Student: The target is CheD, a probable chemoreceptor glutamine deamidase from Priestia: MGFVRAPSCIYTVGLGSCVGVVIYDQKEKMAAMAHVMLPYAEKSGDRKFNRAKYADTAVYALCETLLQNGGKLENFRAKIAGGAQMFQHYSTEHDMRIGPRNIEALKRFLQEVNVPLLSKDVGGRRGRTIKFDPVSEVLFIRSINTNVREI

The starting binder is a nanobody: QVQLVESGGGLVQPGGSLRLSCAASGFSISSYAMTWVRQAPGKGPEWIATIFALGYKLYDDSTKGRFTISRDNAKNTLYLQMTSLKPEDTALYYCAKEGFFPNSNLEASLDYRGPGTQVTVSS

Computed backbone of the complex, before any changes:
């Protein structure tokens, strides 16, 4: 999990079935990002303090990070990317089913905290690298053998 | 000068109930995840429950259904309601404030903790 203020950008790489979630404050020009791997912390049974790993804890932790840095919930917006369903990807038993579940959990918890999800680039069959710029509020997305997308 | 002061512990019979309080000063609990931890003599610390700034709650499986974490932001106070107490719940209970960027380790995630309040469950 990371945090930046303008003019710095924040990015993550290697999004297969994992979902990159950014929450940003439009007025303070700052953002926090997590690399969500699993939808729910309570079902893990371990590392309950690794809040960035689970959709339910990551959404709340990202909001907390912005609040602690002078943010206001009314100014928070979110964008997400990732959650690919990797065809013939068998690295773990969870990778085949995890992408769609992570996306659904993130949508649920963003709605619970009343943070608008303004854009998404989710699903598909290819991994992604993403970068967020709090000045432009653009999430840049690169997939293997594709042009950079902007959302 | 962050301070956390627990109260409400004591001696109770099995099946009994207690409500622990944690009064915070020097910071606002409204912006932080707050946690209850217990430690029995000769054992390591055991995470019990966390409440996030925006109200999401997580519980350890051993106490889920019997213990409830809550807070009152206006009073800057964290609570743990304990019911159906068992001798195995005997421990020092303390509250803790999580750090700026929490990590996967309980002890490394906690910035400050209180001195604790003793809960003893026995006949």
């Amino acid at each position: 999990m990371g945090f930046v203020r303008a003019p710095s950008c924040i990015y993550t790489v290697g999004l297969g079935s994992c979902v990159g979630v950014v929450i940003y404050d439009q007025k303070e020009k700052m953002a926090a990002m997590a690399h969500v791997m699993l939808p729910y912390a309570e079902k893990s049974g371990d590392r309950k303090f690794n809040r960035a790993k689970y959709a339910d804890t990551a959404v709340y932790a990202l909001c907390e990070t912005l609040l602690q840095n002078g943010g206001k919930l009314e100014n928070f917006r979110a964008k997400i990317a990732g959650g690919a369903q990797m065809f013939q990807h068998y690295s773990t038993e969870h990778d085949m089913r995890i992408g769609p579940r992570n996306i659904e959990a993130l949508k649920r918890f963003l709605q619970e905290v009343n943070v608008p999800l303004l854009s998404k680039d989710v699903g598909g069959r290819r991994g992604r690298t993403i970068k967020f710029d709090p000045v432009s509020e653009v999430l840049f997305i690169r997939s293997i053998n594709t042009n950079v997308r902007e959302i | 000068q962050v301070q956390l002061v627990e109260s409400g512990g004591g001696l109770v019979q099995p099946g009994g109930s207690l409500r622990l309080s944690c009064a915070a000063s020097g910071f606002s609990i409204s912006s932080y995840a707050m946690t209850w931890v217990r430690q029995a003599p000769g054992k390591g610390p055991e995470w019990i429950a966390t409440i996030f700034a925006l109200g999401y709650k997580l519980y350890d499986d051993s106490t889920k259904g019997r213990f409830t974490i809550s807070r009152d932001n206006a009073k800057n106070t964290l609570y743990l309601q304990m019911t159906s107490l068992k001798p195995e719940d005997t421990a020092l209970y303390y509250c803790a404030k999580e750090g700026f960027f929490p990590n996967s380790n309980l002890e490394a995630s906690l910035d400050y903790r209180g001195p604790g309040t003793q809960v003893t469950v026995s006949s």

Where do they meet?

Tutor: Mostly on target helices bearing Arg51, Asp56, Tyr60, Glu64 and Gln68, and on the Lys48 to Asn50 loop. All three binder CDRs and some framework residues take part. Numbering is sequential along each chain. The structures and binding changes are all computed predictions, not measurements.

Student: The first trial makes Y32H and P102D. Binder Tyr32 rests against target Gln68, while Pro102 grazes target Met1 and Phe49. What's the binding outcome?

Tutor: No meaningful predicted shift, so the start remains our working design. His32 still meets target Gln68, and Asp102 hydrogen-bonds to the target's Met1 backbone. That new bond is apparently not enough here.

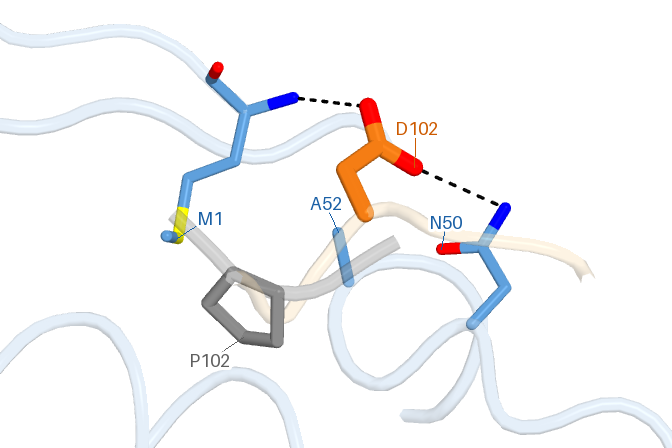
P102D near target Met1, Asn50 and Ala52, with the old side chain gray, the new one orange and target residues blue. In every panel, a dashed line is a polar contact in that particular model; some don't hold up in repeat predictions, and the text doesn't count them.

Student: Next come Y32H and Y56I. Tyr32 meets target Gln68; Tyr56 hydrogen-bonds to target Asp56 and lies against Tyr60 and Phe109. What would you expect them to do to binding?

Tutor: Probably weaken it greatly. The prediction no longer places the binder reliably. Since Y32H is tolerated in the first trial, losing Tyr56's ring and hydroxyl is the likelier cause.

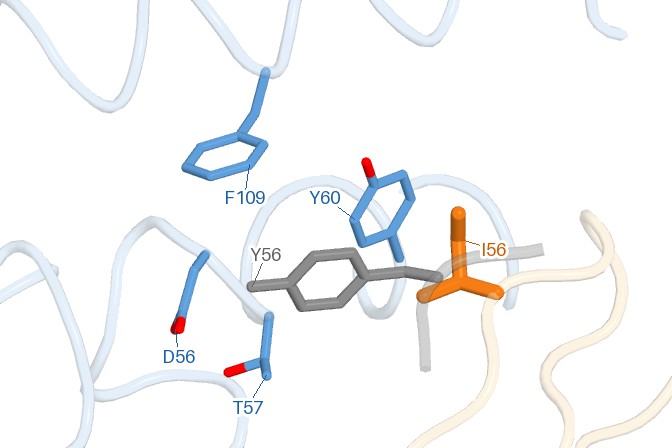
Y56I beside target Asp56, Thr57, Tyr60 and Phe109.

Student: Binder Ser31's backbone hydrogen-bonds to target Gln68, which Tyr32 also touches. Do S31I and Y32H weaken or strengthen the grip?

Tutor: They are predicted to strengthen it, and both enter the working design. Ile31 keeps the backbone bond and nestles against target Leu67 and Gln68, while His32 adds a hydrogen bond to Gln68. Either the nonpolar packing or the polar pairing could help.

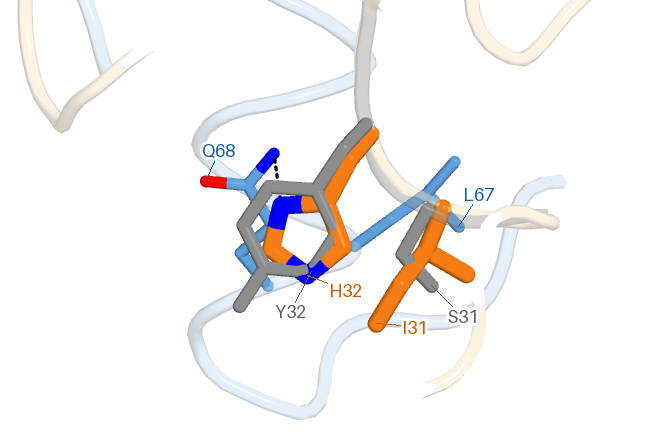
S31I and Y32H with target Leu67 and Gln68.

Student: Hypothetically, would A53H, L58Y and L106K leave this nanobody a poorer binder or a better one?

Tutor: Binder Ala53 touches target Glu64 and bonds to it through its backbone; Leu58 meets target Glu42, and Leu106 target Phe49. The prediction is far worse, with no dependable arrangement of the complex. Histidine may crowd alanine's space, or lysine may suit the phenyl ring poorly, but no mutation is isolated.

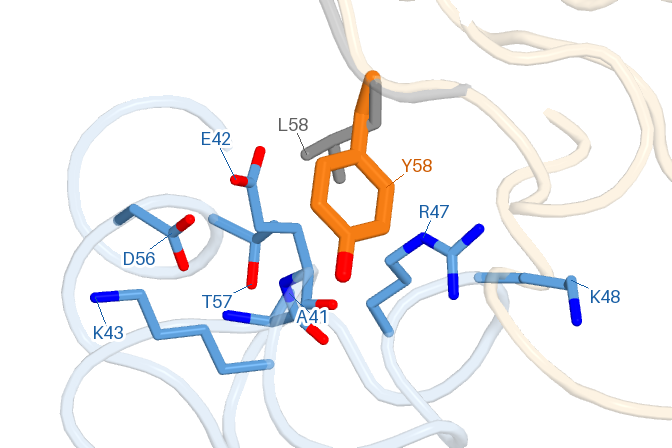
L58Y, overlaid on the earlier pose, near target Ala41, Glu42, Asp56 and Thr57.

Student: Binder Thr50 only brushes target Arg51, and Ser104 target Phe49. Does the T50I, S104F variant gain or lose affinity?

Tutor: Neither; modelled affinity is conserved, and the working design stays. The binder shifts, setting Ile50 against target Arg51 and Phe104 against target Arg51, Ala52 and Ala61. Binder Lys64 loses its salt bridge to target Glu42, perhaps offsetting the added packing.

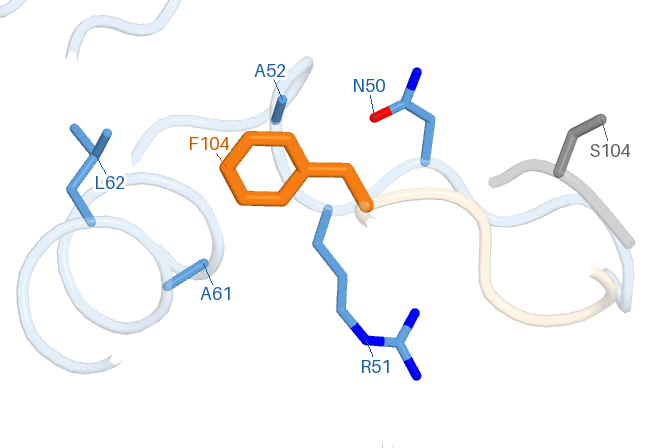
S104F near target Arg51, Ala52 and Ala61.

Student: Again Thr50 skims target Arg51, while binder Phe100 leans on target Thr65. Does a variant with T50E and F100Y outperform the working design?

Tutor: It does in the prediction, so both carry forward. In a shifted pose, Glu50 forms a salt bridge with target Arg51, Tyr100 has no lasting contact, and binder Trp47 leaves target Phe49. Charge pairing is a plausible reason, though F100Y may contribute.

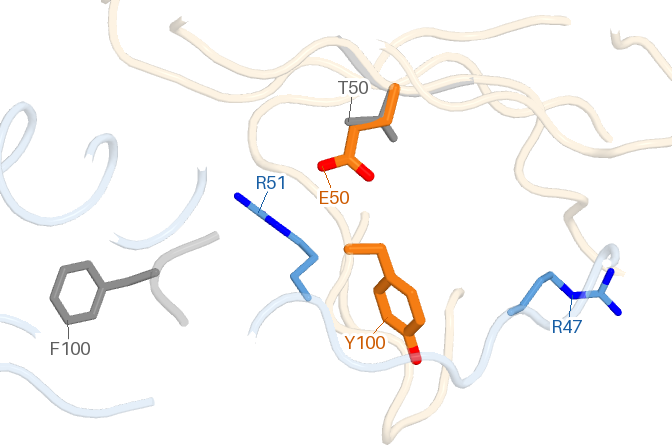
F100Y and T50E with target Arg47 and Arg51.

Student: What's the outcome of A33T, Y56N and N103F?

Tutor: Binder Ala33 grazes target Arg51 and Glu64, Asn103 grazes target Lys48, and Tyr56 holds target Asp56, Tyr60 and Phe109. Predicted binding drops sharply. The binder moves, with Thr33 bonding to target Glu64 as Ala53 loses that bond, and Phe103 skimming target Phe49. Asn56 reaches target Tyr60 and the Asp56 backbone but misses Phe109, suggesting it is too small to replace tyrosine.

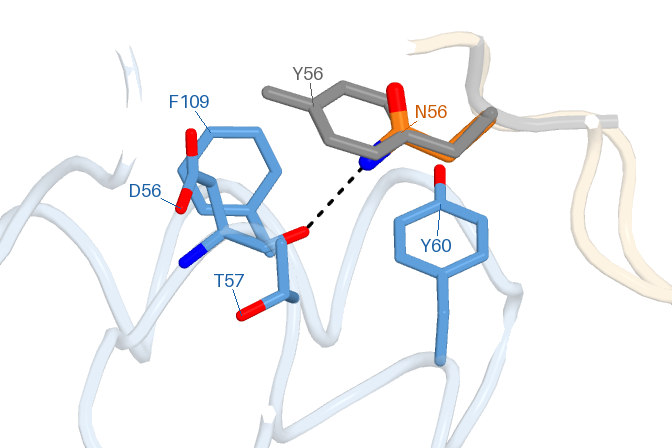
Y56N among target Asp56, Thr57, Tyr60 and Phe109.

Student: What would you expect from Y56N with F101L? Tyr56 has those same partners, and Phe101 lightly touches target Arg51.

Tutor: Much weaker predicted binding. Asn56 again reaches only target Tyr60 and the Asp56 backbone, while Leu101 brushes target Phe49. The mutation shared with the previous trial points to the lost aromatic packing.

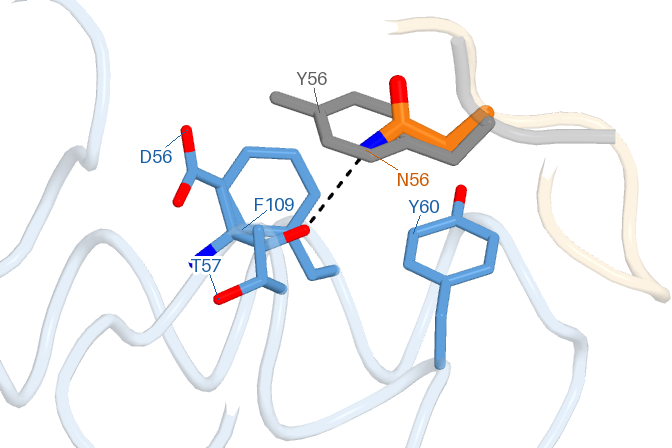
Y56N facing target Asp56, Thr57, Tyr60 and Phe109.

Student: Binder Glu50 pairs with target Arg51, whereas Pro102 and Ser104 now lack steady partners. Do E50T, P102D and S104D loosen or tighten the grip?

Tutor: They tighten the modelled grip, making this the working design. The restored Thr50 hydrogen-bonds to target Arg51. Asp102 bonds to the target's Met1 backbone and, through its own backbone, to target Asn50. Asp104 bonds to Asn50 too and forms a salt bridge with target Lys53. Together the aspartates seem to anchor CDR3 on this polar patch, and the Glu50 bridge is dispensable here.

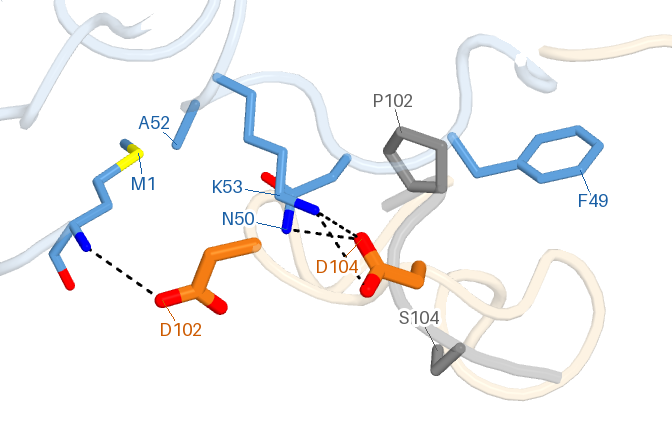
S104D and P102D near target Met1, Asn50 and Lys53.

Student: Suppose the binder takes Y56F, D102T and S109I. Would it hold the target more firmly or less?

Tutor: Tyr56 engages target Asp56, Tyr60 and Phe109, Asp102 holds target Met1 and Asn50, and Ser109 skims target Phe49. Binding is predicted to be far worse. The pose shifts, and Phe56 keeps some packing but loses target Phe109 and the Asp56 hydrogen bond. Thr102 and Ile109 find no stable partners. The tyrosine hydroxyl probably matters, although losing Asp102 could also explain it.

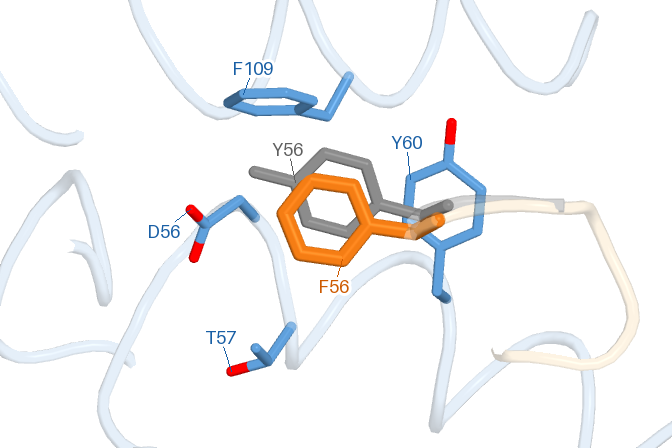
Y56F against target Asp56, Thr57, Tyr60 and Phe109.

Student: Binder Leu54 sits among target Tyr60, Cys63, Leu67, Leu73 and Val113. Phe101 now touches target Met1, Arg51, Ala61 and Glu64, with a backbone bond to Arg51. Do L54F and F101E gain or lose affinity?

Tutor: They lose a great deal of predicted affinity. Phe54 keeps the same neighbors, but Glu101 disengages and binder Asp104 loses its salt bridge. A negative charge near target Glu64 may unsettle CDR3, or phenylalanine may fit leucine's pocket poorly.

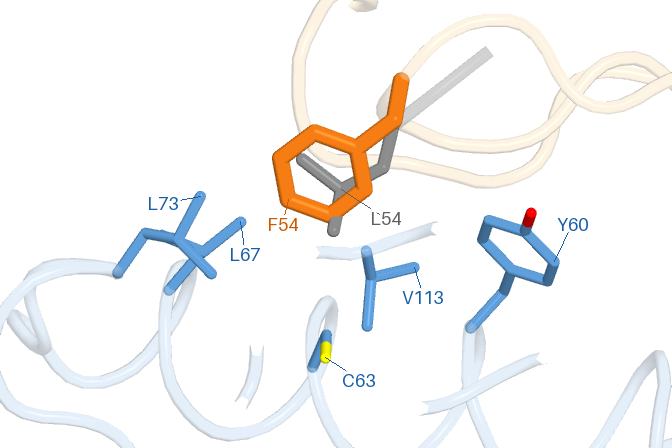
L54F amid target Tyr60, Cys63, Leu67, Leu73 and Val113.

Student: Does the T35S, Y56W, S109N variant outperform the working design?

Tutor: Thr35 grazes target Arg51, Ser109 grazes target Phe49, and Tyr56 spans target Asp56, Tyr60 and Phe109. The variant is predicted to underperform badly. Ser35 and Asn109 make no steady contact. Trp56 lies on target Asp56, Thr57 and Tyr60, without the hydrogen bond or Phe109. The binder shifts, perhaps because the larger ring cannot sit as tyrosine does.

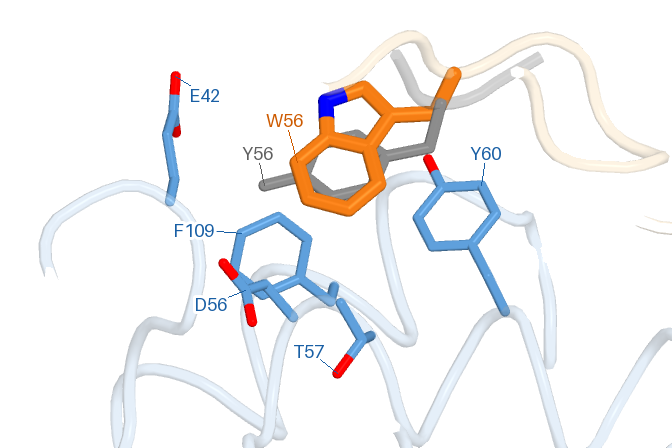
Y56W near target Asp56, Thr57, Tyr60 and Phe109.

Student: Binder Ile31 covers target Leu67 and Gln68, while Asp102 and Asp104 hold target Met1, Asn50 and Lys53. What's the outcome of I31Y, D102W and D104I?

Tutor: A large reduction in computed binding. Tyr31 retains target Leu67 and the backbone bond to Gln68. Trp102 merely rests on target Met1, and Ile104 hardly reaches target Phe49 and Asn50. Nonpolar bulk seems a poor substitute for the aspartates' polar bonds.

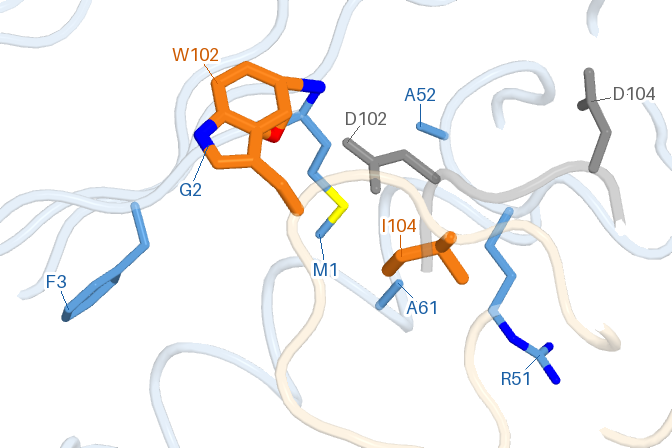
D102W and D104I near target Met1, Arg51, Ala52 and Ala61.

Student: What would you expect D104Y, L106G and S109N to do? Asp104 bonds to target Asn50 and Lys53, and Leu106 presses on target Phe49, which Ser109 brushes.

Tutor: I would expect weaker binding. Tyr104 only grazes target Met1, and Asn109 has no steady partner. As the binder shifts, Gly106 and Ala108 form backbone bonds to target Arg51 and Phe49 respectively. These apparently fail to make up for the lost salt bridge and leucine packing.

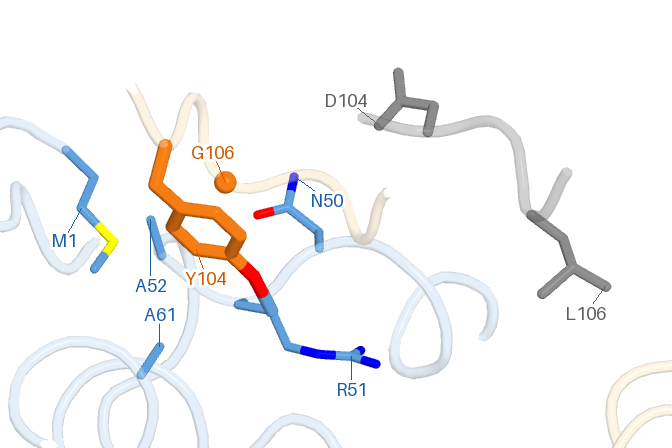
D104Y and L106G near target Met1, Asn50 and Arg51.

Student: Do F52M, Y59R and N105I weaken or strengthen the grip?

Tutor: Phe52 lies across target Arg51, Thr57 and Tyr60, Tyr59's backbone bonds to target Lys48, and Asn105 skims target Phe49. The predicted grip weakens greatly. Met52 adds target Ala61 and Glu64, but Arg59 loses the backbone bond, Ile105 stays peripheral, and CDR3 loses backbone bonds to target Asn50. Wider contact from flexible methionine may not replace a rigid ring and those bonds.

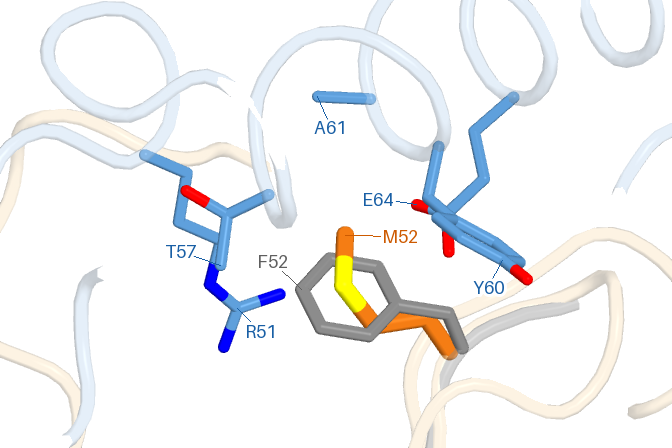
F52M beside target Arg51, Thr57, Tyr60, Ala61 and Glu64.

Student: Binder Leu54 fills its hydrophobic pocket, Asp104 holds target Asn50 and Lys53, and Leu106 meets target Phe49. Would L54R, D104S and L106V be worse or better?

Tutor: Far worse for predicted binding, with no trustworthy pose from which to read contacts. Burying arginine's charge among nonpolar side chains is a likely cost, possibly compounded by removing Asp104.

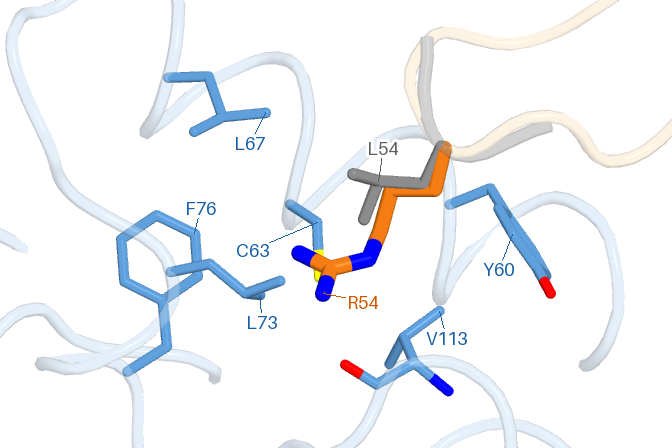
L54R, overlaid on the earlier pose, among target Tyr60, Cys63, Leu67, Leu73 and Val113.

Student: Does the F52Y, L58F, E98R variant gain or lose affinity?

Tutor: Phe52 covers target Arg51, Thr57 and Tyr60; Leu58 grazes target Ala41, Arg51, Asp56 and Thr57; Glu98 forms a salt bridge with target Arg51. Modelled affinity falls steeply. Tyr52 keeps its neighbors and adds target Glu64, and Phe58 meets target Ala41. Arg98, however, puts a positive charge beside Arg51, and turning attraction into repulsion is the likeliest explanation.

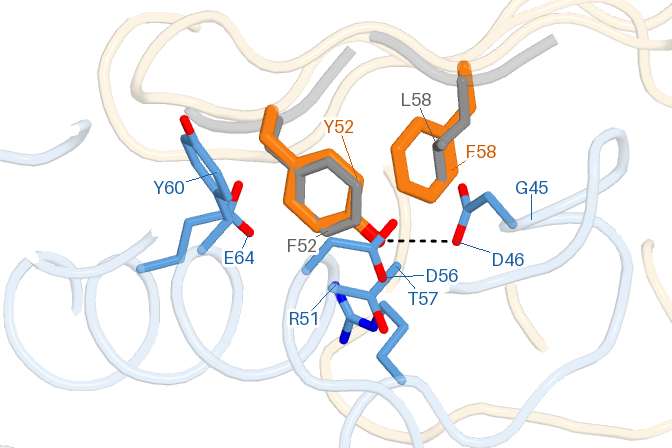
F52Y and L58F near target Arg51, Asp56, Thr57, Tyr60 and Glu64.

Student: Binder His32 hydrogen-bonds to target Gln68, and Phe101 contacts target Met1, Arg51, Ala61 and Glu64. Does the H32Y, F101G variant outperform the working design?

Tutor: No, predicted binding is on par, and the working design stays. Tyr32 touches Gln68 without the bond, and Gly101 only brushes target Phe49. Binder Tyr100 picks up target Met1 and Phe52 picks up target Glu64, perhaps compensating. Despite its broad contact, the Phe101 ring appears dispensable.

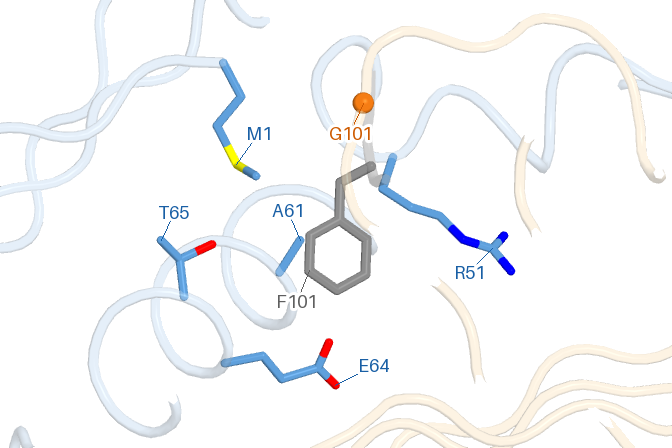
F101G near target Met1, Arg51, Ala61, Glu64 and Thr65.

Student: Which design is best overall?

Tutor: The one carrying S31I, Y32H, F100Y, P102D and S104D, with position 50 back to threonine. It is predicted to bind far better than the start, through a confidently modelled interface. Its sequence is: QVQLVESGGGLVQPGGSLRLSCAASGFSISIHAMTWVRQAPGKGPEWIATIFALGYKLYDDSTKGRFTISRDNAKNTLYLQMTSLKPEDTALYYCAKEGYFDNDNLEASLDYRGPGTQVTVSS

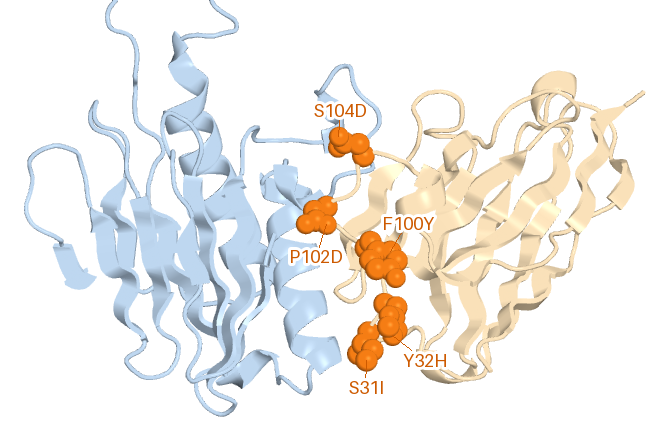
The final complex, with the target pale blue, the binder pale orange and side chains that differ from the start as orange spheres.

Student: So what does this target want from a binder?

Tutor: The predictions favor a CDR2 with Tyr56 bonding to target Asp56 and lying against Tyr60 and Phe109, Leu54 in the hydrophobic pocket, and Phe52 across target Arg51, Thr57 and Tyr60. They favor an acidic CDR3, with Glu98 facing target Arg51 and with Asp102 and Asp104 together at target Met1, Asn50 and Lys53, plus Leu106 on target Phe49. In CDR1, nonpolar Ile31 suits target Leu67 and Gln68, while position 32 accepts histidine or tyrosine.

They disfavor replacing Tyr56, even with another aromatic, putting extra bulk or charge at binder position 54, placing a positive charge beside target Arg51, and trading the CDR3 aspartates for hydrophobic residues. Because the mutations come in groups, each preference is an inference, best supported for Tyr56.